An aspartate in an acidic helical stretch marked the site on the target, an ATPase from Pseudomonadota. The starting antibody Fv met it with a salt bridge and hydrogen bonds. All structures and binding outcomes here were computed predictions of the interface, untested by experiment.

Target sequence: MAVVVFIGDEVSAAGFRLAGAEVLVPEPDDVEDSFLALRSETDLVLLTADAAGRIGKAHLKGALRAGRPLIAIVPDCRNRVAPPDLEHDLRRILGLEL

Starting Fv: VH: QVQLQESGPGLVKPSETLSLTCTVSGFFSKYMKFHWVRQAPGKGLEWLGVIYAGVNTHYNTPFTSRLTISVDTSKNQFSLKLSSVTAADTAVYYCARLPTRGSPHWGQGTLVTVSS VL: EIVLTQSPDFQSVTPKEKVTITCRASQSVDDYLHWYQQKPDQSPKLLIKHVSTLASGIPSRFSGSGSGTDFTLTINSLEAEDAATYYCQQSLSDLFTFGQGTKLEIK

Co-folded model of the target and the binder:
Amino acid sequence: MAVVVFIGDEVSAAGFRLAGAEVLVPEPDDVEDSFLALRSETDLVLLTADAAGRIGKAHLKGALRAGRPLIAIVPDCRNRVAPPDLEHDLRRILGLEL
Amino acid sequence: QVQLQESGPGLVKPSETLSLTCTVSGFFSKYMKFHWVRQAPGKGLEWLGVIYAGVNTHYNTPFTSRLTISVDTSKNQFSLKLSSVTAADTAVYYCARLPTRGSPHWGQGTLVTVSS
Amino acid sequence: EIVLTQSPDFQSVTPKEKVTITCRASQSVDDYLHWYQQKPDQSPKLLIKHVSTLASGIPSRFSGSGSGTDFTLTINSLEAEDAATYYCQQSLSDLFTFGQGTKLEIK
């Protein structure tokens, strides 16, 4: 079973929480430290665009170079389209539809 | 809105343990990193260590054998213990919230004098 | 350990002059380089975060530049209130370090 962590805001978190991701909603100034504190067993990190922008390039590049966790940027769901597409995409990522 | 306040004895005898507490008012979460920094009289800033996620610590190398930083989330406090102090440990001690990216918050500092 | 070396250690400066303070890191800190100002008996005050971003409430006469290992703090027109000690600080690693400090005095 893949370990998937979402980091972002409470509104964007709702769909990912329902799909079974571990959800972190840190204060803006704690976003990078939350990312850096992820357990070594994390397979995939889902970041809102806002959260990704709060993480420094050196640390994002370090994770990409290491190949773990995998990083995906997801839409900010505030004032956006309803979440059924997000739930489907997350179930695919989590392997629930395989 | 986050405010930090150091408290503890201002005078410590040599060879004893220096113990300080930082009380955090405002928002307190397990995602925060909490630091101790000191400044000996007339000297520069010296970083001592950090605690985050309630359990993970990193200490400045010279202090690894003497320094313990801990957190009490039920009281919104974090603590410093420095064992076997000498006059060289006389300094102003600051607690601080120093996020890797974001705005820092510093306490006012408290002078601790190590003297017989 | 990432060592930060500031230059100069001390500078006596005439008001209205341009002041430059440098900070050299022993290895790259990317953009995780910050500048603090400290006046006697006060906590350090953030001036510039991430190389060049002014902290809230900091006058525009302060600016920062540099990348990687070489960084500069500039005060374009020194005011009397700028007499203080200035520190660079890196936050790339969890083992934070400060430069040794640069004391500015007014002539």

Numbering is sequential along each chain. Antibody residues are marked heavy or light, and each variant was compared with the parent sequence, the best design up to that point.

## Heavy Y52W

Heavy Y52 in CDR-H2 rested against target A37. The mutation Y52W was predicted to stabilize the complex and entered the parent sequence. Tryptophan reached target D33 and L36 as well as A37, suggesting that its larger ring covered more of the helix face.

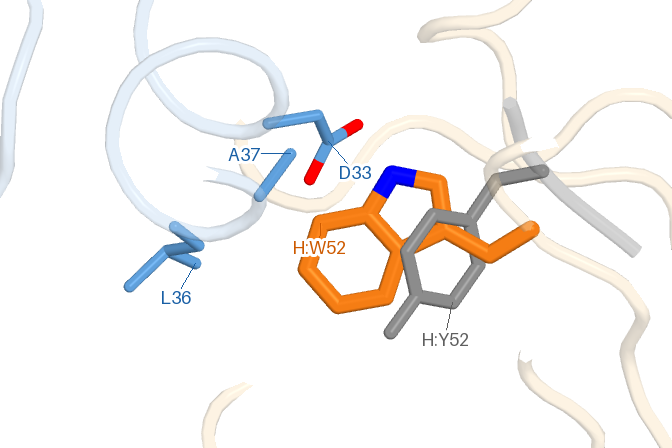
Heavy Y52W is shown with the old side chain in gray, the new one in orange, and target D33, L36 and A37 in blue. Throughout, dashed lines are the polar contacts of just the one model drawn; some don't hold up in repeat predictions, and the text doesn't count them.

## Heavy A53V

Heavy A53V enlarged the adjacent CDR-H2 residue, which had no lasting contact with the target. A more stable complex was predicted, and the mutation was kept. Valine also stayed clear of the target, while heavy R101 gained contact with target I55 and light L92 lost its backbone hydrogen bond to target H59. The benefit was probably indirect.

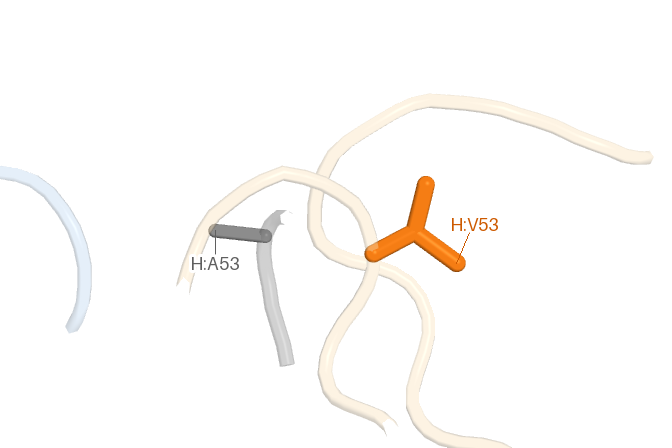
Heavy A53V is shown with no target residue near enough to draw.

## Heavy W52L

Heavy W52L put leucine in place of the ring lying across target D33, L36 and A37. It was predicted to destabilize the complex and was dropped. Leucine reached only target A37, and heavy R101 left target I55 and G56. A new hydrogen bond from heavy Y31 to target E22 apparently did not repay the lost packing.

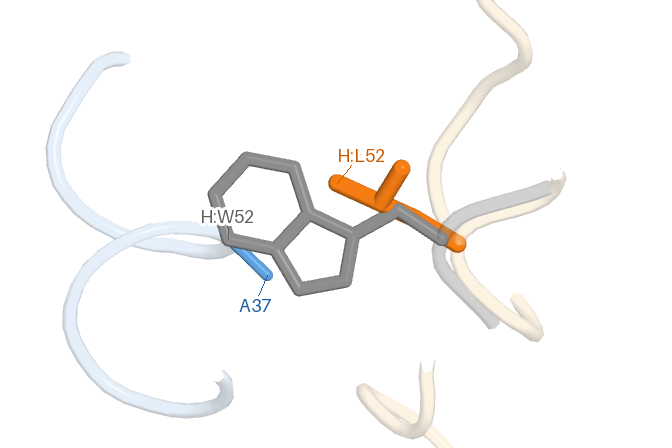
Heavy W52L is shown beside target A37, with the old binder overlaid on the new pose.

## Heavy W52Y

Heavy W52Y restored tyrosine where tryptophan touched target D33, L36 and A37. Predicted stability was about unchanged, so the parent sequence kept tryptophan. Tyrosine now reached target L36 and A37. Some packing was lost elsewhere, perhaps offset by a hydrogen bond from heavy Y31 to target E22 and a salt bridge from light D94 to target R39. Tryptophan's earlier advantage therefore seemed to depend on context.

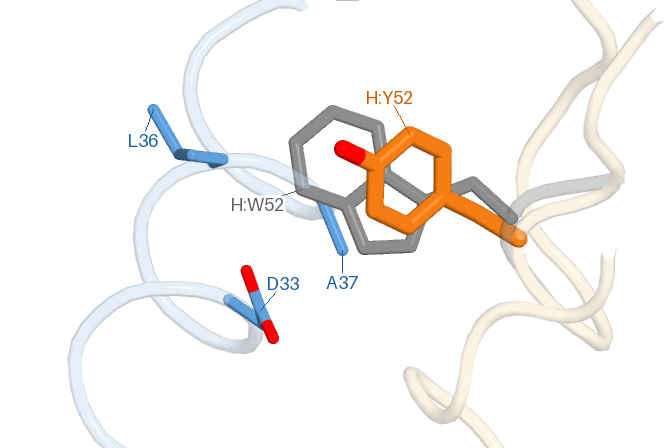
Heavy W52Y is shown with target D33, L36 and A37, the old binder superposed on the new pose.

## Light Y32K

Light Y32 in CDR-L1 lay against target E32 and H59 and hydrogen-bonded to both. Y32K was predicted to destabilize the complex and was not kept. Although its charge complemented target E32, lysine found no stable partner, and heavy R101 lost contact with target I55 and G56. A flexible cation seemed a poor substitute for a rigid ring bearing a hydroxyl.

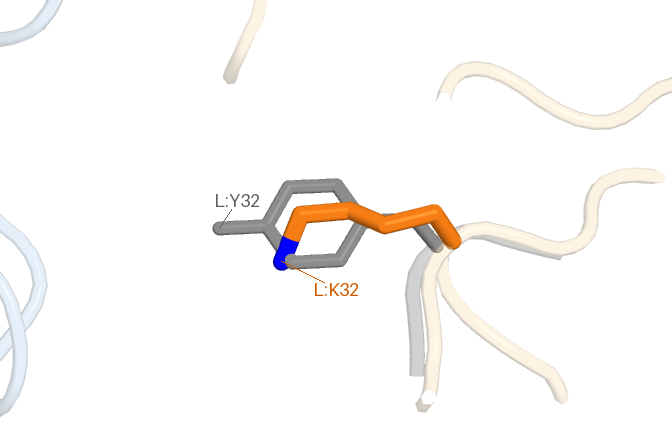
Light Y32K is shown with the old binder overlaid on the new pose and no target residue within drawing range.

## Light Y32F

Light Y32F removed only the hydroxyl from the side chain that engaged target E32 and H59. The prediction was a destabilized complex, and tyrosine stayed. Phenylalanine lost the packing along with the hydrogen bonds, and heavy R101 again left target I55 and G56. The hydroxyl probably held the ring against the target.

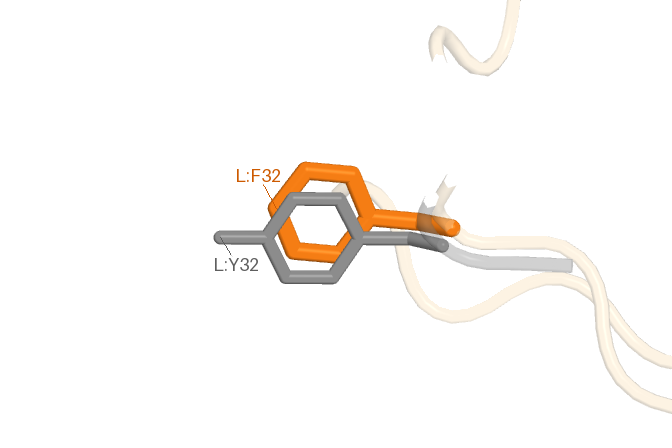
Light Y32F is shown with the old binder superposed on the new pose and no target residue close enough to include.

## Heavy W52Y, R97K and S103K

This variant combined heavy W52Y with heavy R97K and S103K in CDR-H3. The tryptophan had covered target D33, L36 and A37, the arginine had formed a salt bridge with target D30, and the serine had made a backbone hydrogen bond to target D29. Together the mutations were predicted to leave stability much the same, and none was kept.

Heavy Y52 touched target L36 and A37, heavy K97 preserved the salt bridge, and heavy K103 only grazed target D29. New contacts, including a hydrogen bond from heavy T100 to target E32, may have balanced the packing lost by heavy P99 and R101.

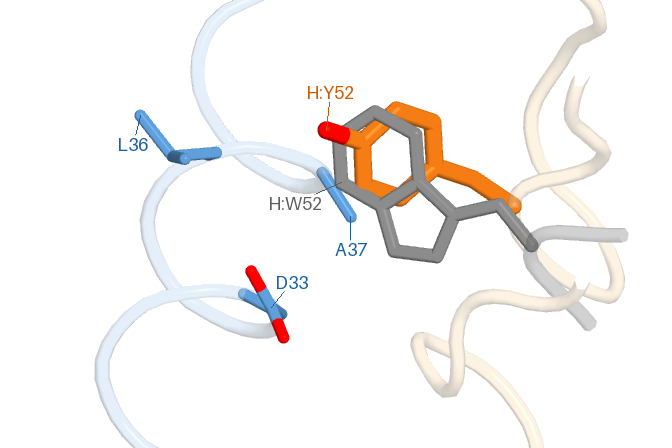
Heavy W52Y from this variant is shown with target D33, L36 and A37.

## Heavy Y31R

Heavy Y31 in CDR-H1 nestled among target L24, S34, A37 and L38. Y31R was predicted to destabilize the complex strongly and was discarded. Arginine gained a salt bridge to target E22 and kept the other contacts except that with target L38. This largely nonpolar patch probably suited an aromatic ring much better than a charged group.

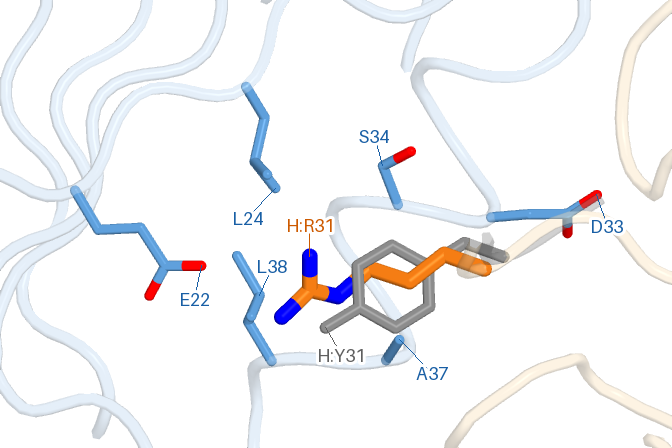
Heavy Y31R is shown with target E22, L24, D33, S34, A37 and L38.

## Light Y32L

Light Y32L placed a nonpolar side chain where tyrosine bonded to target E32 and H59. The modelled complex was destabilized, leaving the parent sequence as it was. Leucine made no persistent contact, and heavy R101 came away from target I55 and G56. Hydrophobic bulk alone appeared insufficient beside these polar residues.

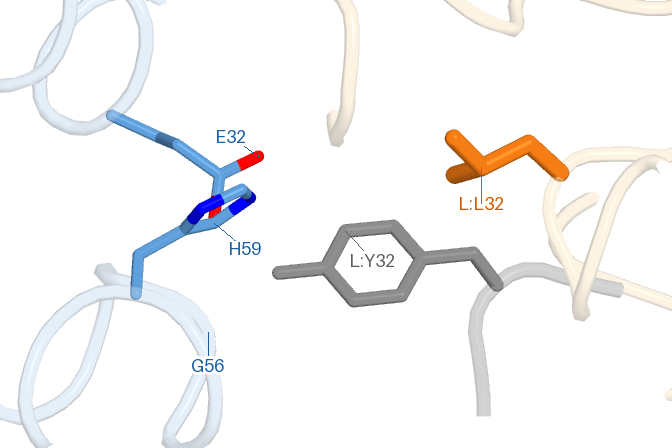
Light Y32L is shown with target E32, G56 and H59.

## Heavy S29G, M32Q and P104A

Heavy S29G and M32Q in CDR-H1 came with heavy P104A in CDR-H3. The methionine had only brushed target D30, and the other two residues had no regular target contact. The combination was predicted to stabilize the complex and became the parent sequence.

Heavy Q32 pressed against target D30 and hydrogen-bonded to it, while heavy R101 lost its salt bridge to target E32. An amide donating to a carboxylate was a plausible source of the gain. Heavy G29 and A104 remained off the target but could have altered loop flexibility, so no single mutation could be credited.

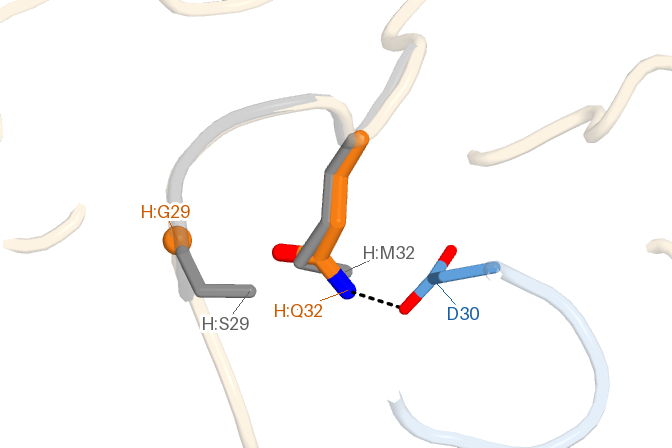
Heavy M32Q and S29G are shown with target D30.

## Light Y32H

Light Y32H substituted a smaller polar ring for the tyrosine, which bonded to target E32 and H59 and also touched target G56. A large destabilization was predicted, and the variant was set aside. Histidine held no contact, heavy R101 left target I55 and G56 while regaining its salt bridge, and light D30 left target A58. Histidine probably could not reach as far as the tyrosine hydroxyl.

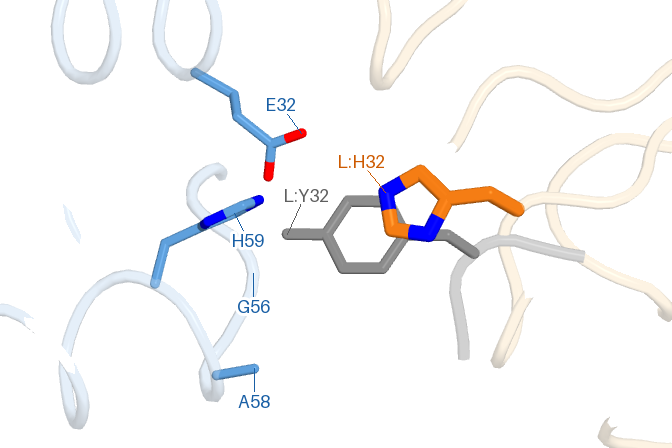
Light Y32H is shown with target E32, G56, A58 and H59.

## Heavy K33H

Heavy K33 in CDR-H1 lay against target D33 and formed a salt bridge with it. K33H was predicted to destabilize the complex, so lysine remained. Histidine still touched the aspartate but offered a hydrogen bond instead, and heavy Q32 lost its hydrogen bond to target D30. Being mostly neutral, histidine was probably a weaker match for this acidic spot.

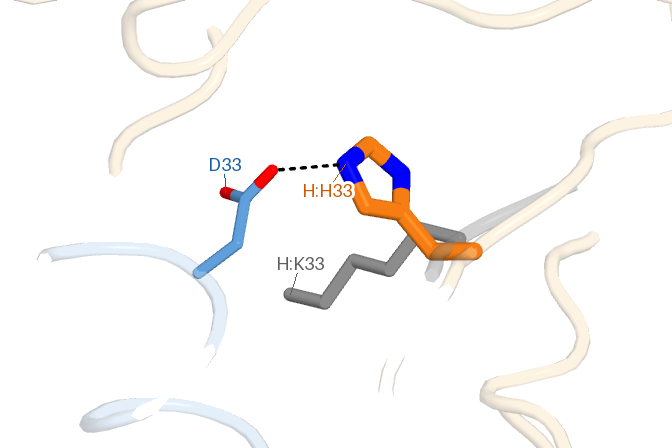
Heavy K33H is shown with target D33, the old binder overlaid on the new pose.

## Heavy Q32N

Heavy Q32N shortened the amide side chain that both touched and hydrogen-bonded to target D30. This destabilized the predicted complex, and glutamine was retained. Asparagine kept the hydrogen bond but lost the packing, suggesting that length mattered as well as the amide.

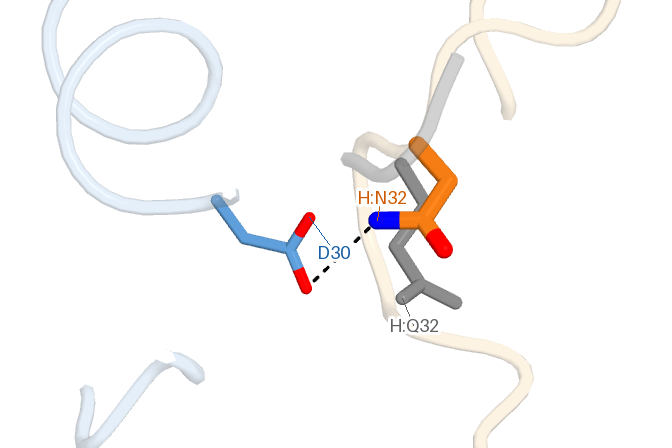
Heavy Q32N is shown with target D30.

## Heavy Y31K

Heavy Y31K replaced the ring seated on target L24, S34, A37 and L38. The complex was predicted to be sharply destabilized, and the mutation was dropped. Lysine touched only target S34 and A37, losing both leucines. As with arginine, the likely cost came from trading a broad ring for a charged chain on a nonpolar surface.

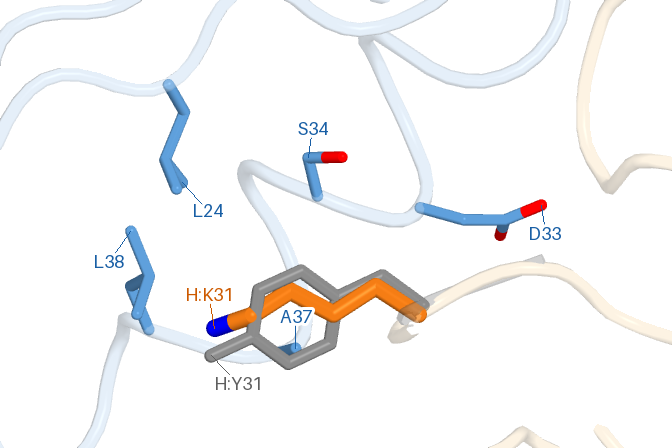
Heavy Y31K is shown with target L24, D33, S34, A37 and L38.

## Heavy Y31T, R97N and T100S

Heavy Y31T, R97N and T100S each shrank a side chain. The tyrosine had covered target L24, S34, A37 and L38, the arginine had paired with target D30, and the CDR-H3 threonine had touched target E32 while hydrogen-bonding to target D33. The set was predicted to destabilize the complex and was not carried forward.

Heavy T31 hydrogen-bonded to target S34 but missed both leucines, and heavy N97 lost the salt bridge. Heavy S100 kept its bonds to target D33 but no longer touched target E32. Any of these losses could have contributed.

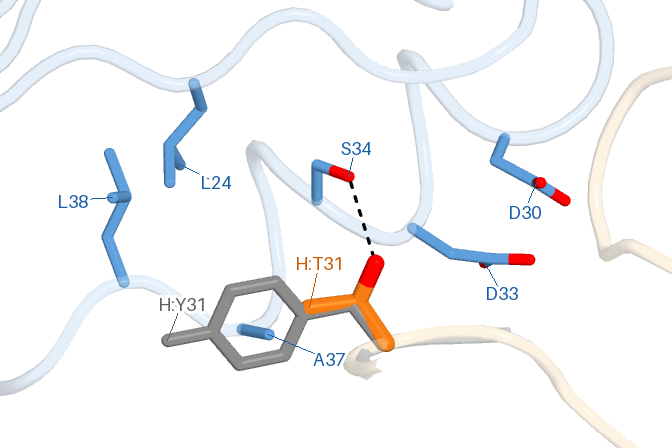
Heavy Y31T is shown with target L24, D30, D33, S34, A37 and L38.

## Heavy Q32L, W52Y and R101S

Heavy Q32L, W52Y and R101S altered all three heavy CDRs. The glutamine had bonded to target D30, the tryptophan had covered target D33, L36 and A37, and the arginine had lain along target E32, I55 and G56. Destabilization was predicted, and the parent sequence stood.

Heavy L32 touched target D30 without a hydrogen bond, and heavy Y52 reached only target L36 and A37. Heavy S101 exchanged the arginine's packing for a hydrogen bond to target E32, while light Y32 lost its bond to target H59. The cost could not be assigned to one mutation, although heavy W52Y alone had been about neutral in an earlier parent sequence.

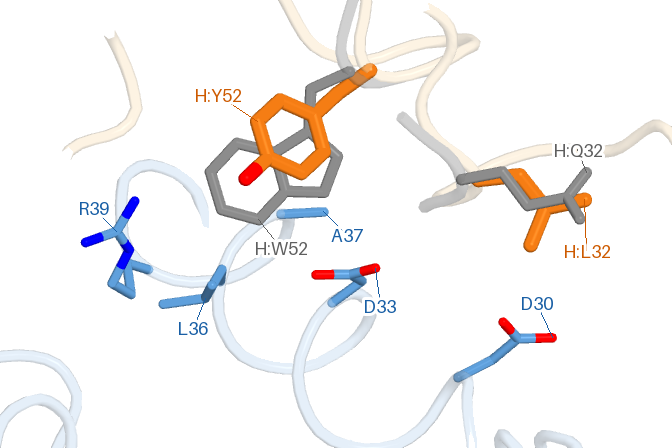
Heavy W52Y and Q32L are shown with target D30, D33, L36, A37 and R39, the old binder overlaid on the new pose.

## What the predictions favored

The best design carried heavy S29G, M32Q, Y52W, A53V and P104A with an unchanged light chain. It was predicted to form a far more stable complex than the starting Fv, and its interface was modelled with confidence.

Final Fv: VH: QVQLQESGPGLVKPSETLSLTCTVSGFFGKYQKFHWVRQAPGKGLEWLGVIWVGVNTHYNTPFTSRLTISVDTSKNQFSLKLSSVTAADTAVYYCARLPTRGSAHWGQGTLVTVSS VL: EIVLTQSPDFQSVTPKEKVTITCRASQSVDDYLHWYQQKPDQSPKLLIKHVSTLASGIPSRFSGSGSGTDFTLTINSLEAEDAATYYCQQSLSDLFTFGQGTKLEIK

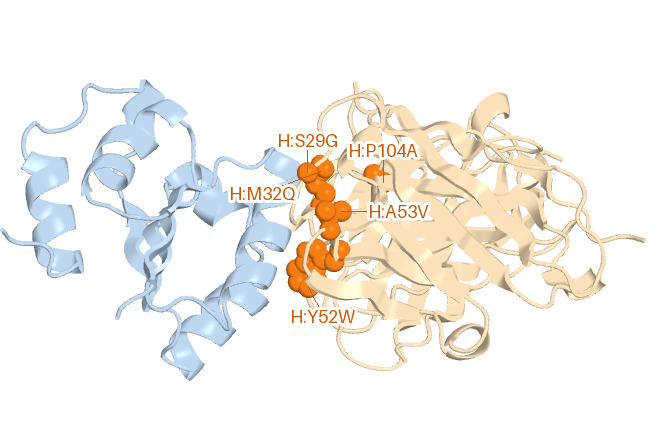
The whole final complex is shown with the target in pale blue, the binder in pale orange, and side chains that differ from the start as orange spheres.

The predictions favored aromatic side chains around an acidic centre. Tyrosine at heavy 31 covered the patch around target L24 and L38. Tyrosine at light 32 bonded to target E32 and H59, which lysine, phenylalanine, leucine and histidine all failed to do. At heavy 52, tryptophan covered target D33, L36 and A37, with tyrosine comparable in some backgrounds.

At the centre, they favored positive charges and hydrogen-bond donors with enough reach: heavy K33 for target D33, and heavy Q32 for target D30. Heavy R97 also paired with target D30, a role lysine filled in one combined variant. Heavy T100 bonded to target D33 and heavy R101 lay along target E32, I55 and G56, though neither was mutated alone.

The predictions argued most strongly against arginine or lysine at heavy 31 and histidine at light 32. They also disfavored removing the hydroxyl at light 32, the ring at heavy 52 or the charge at heavy 33, and shortening the amide at heavy 32.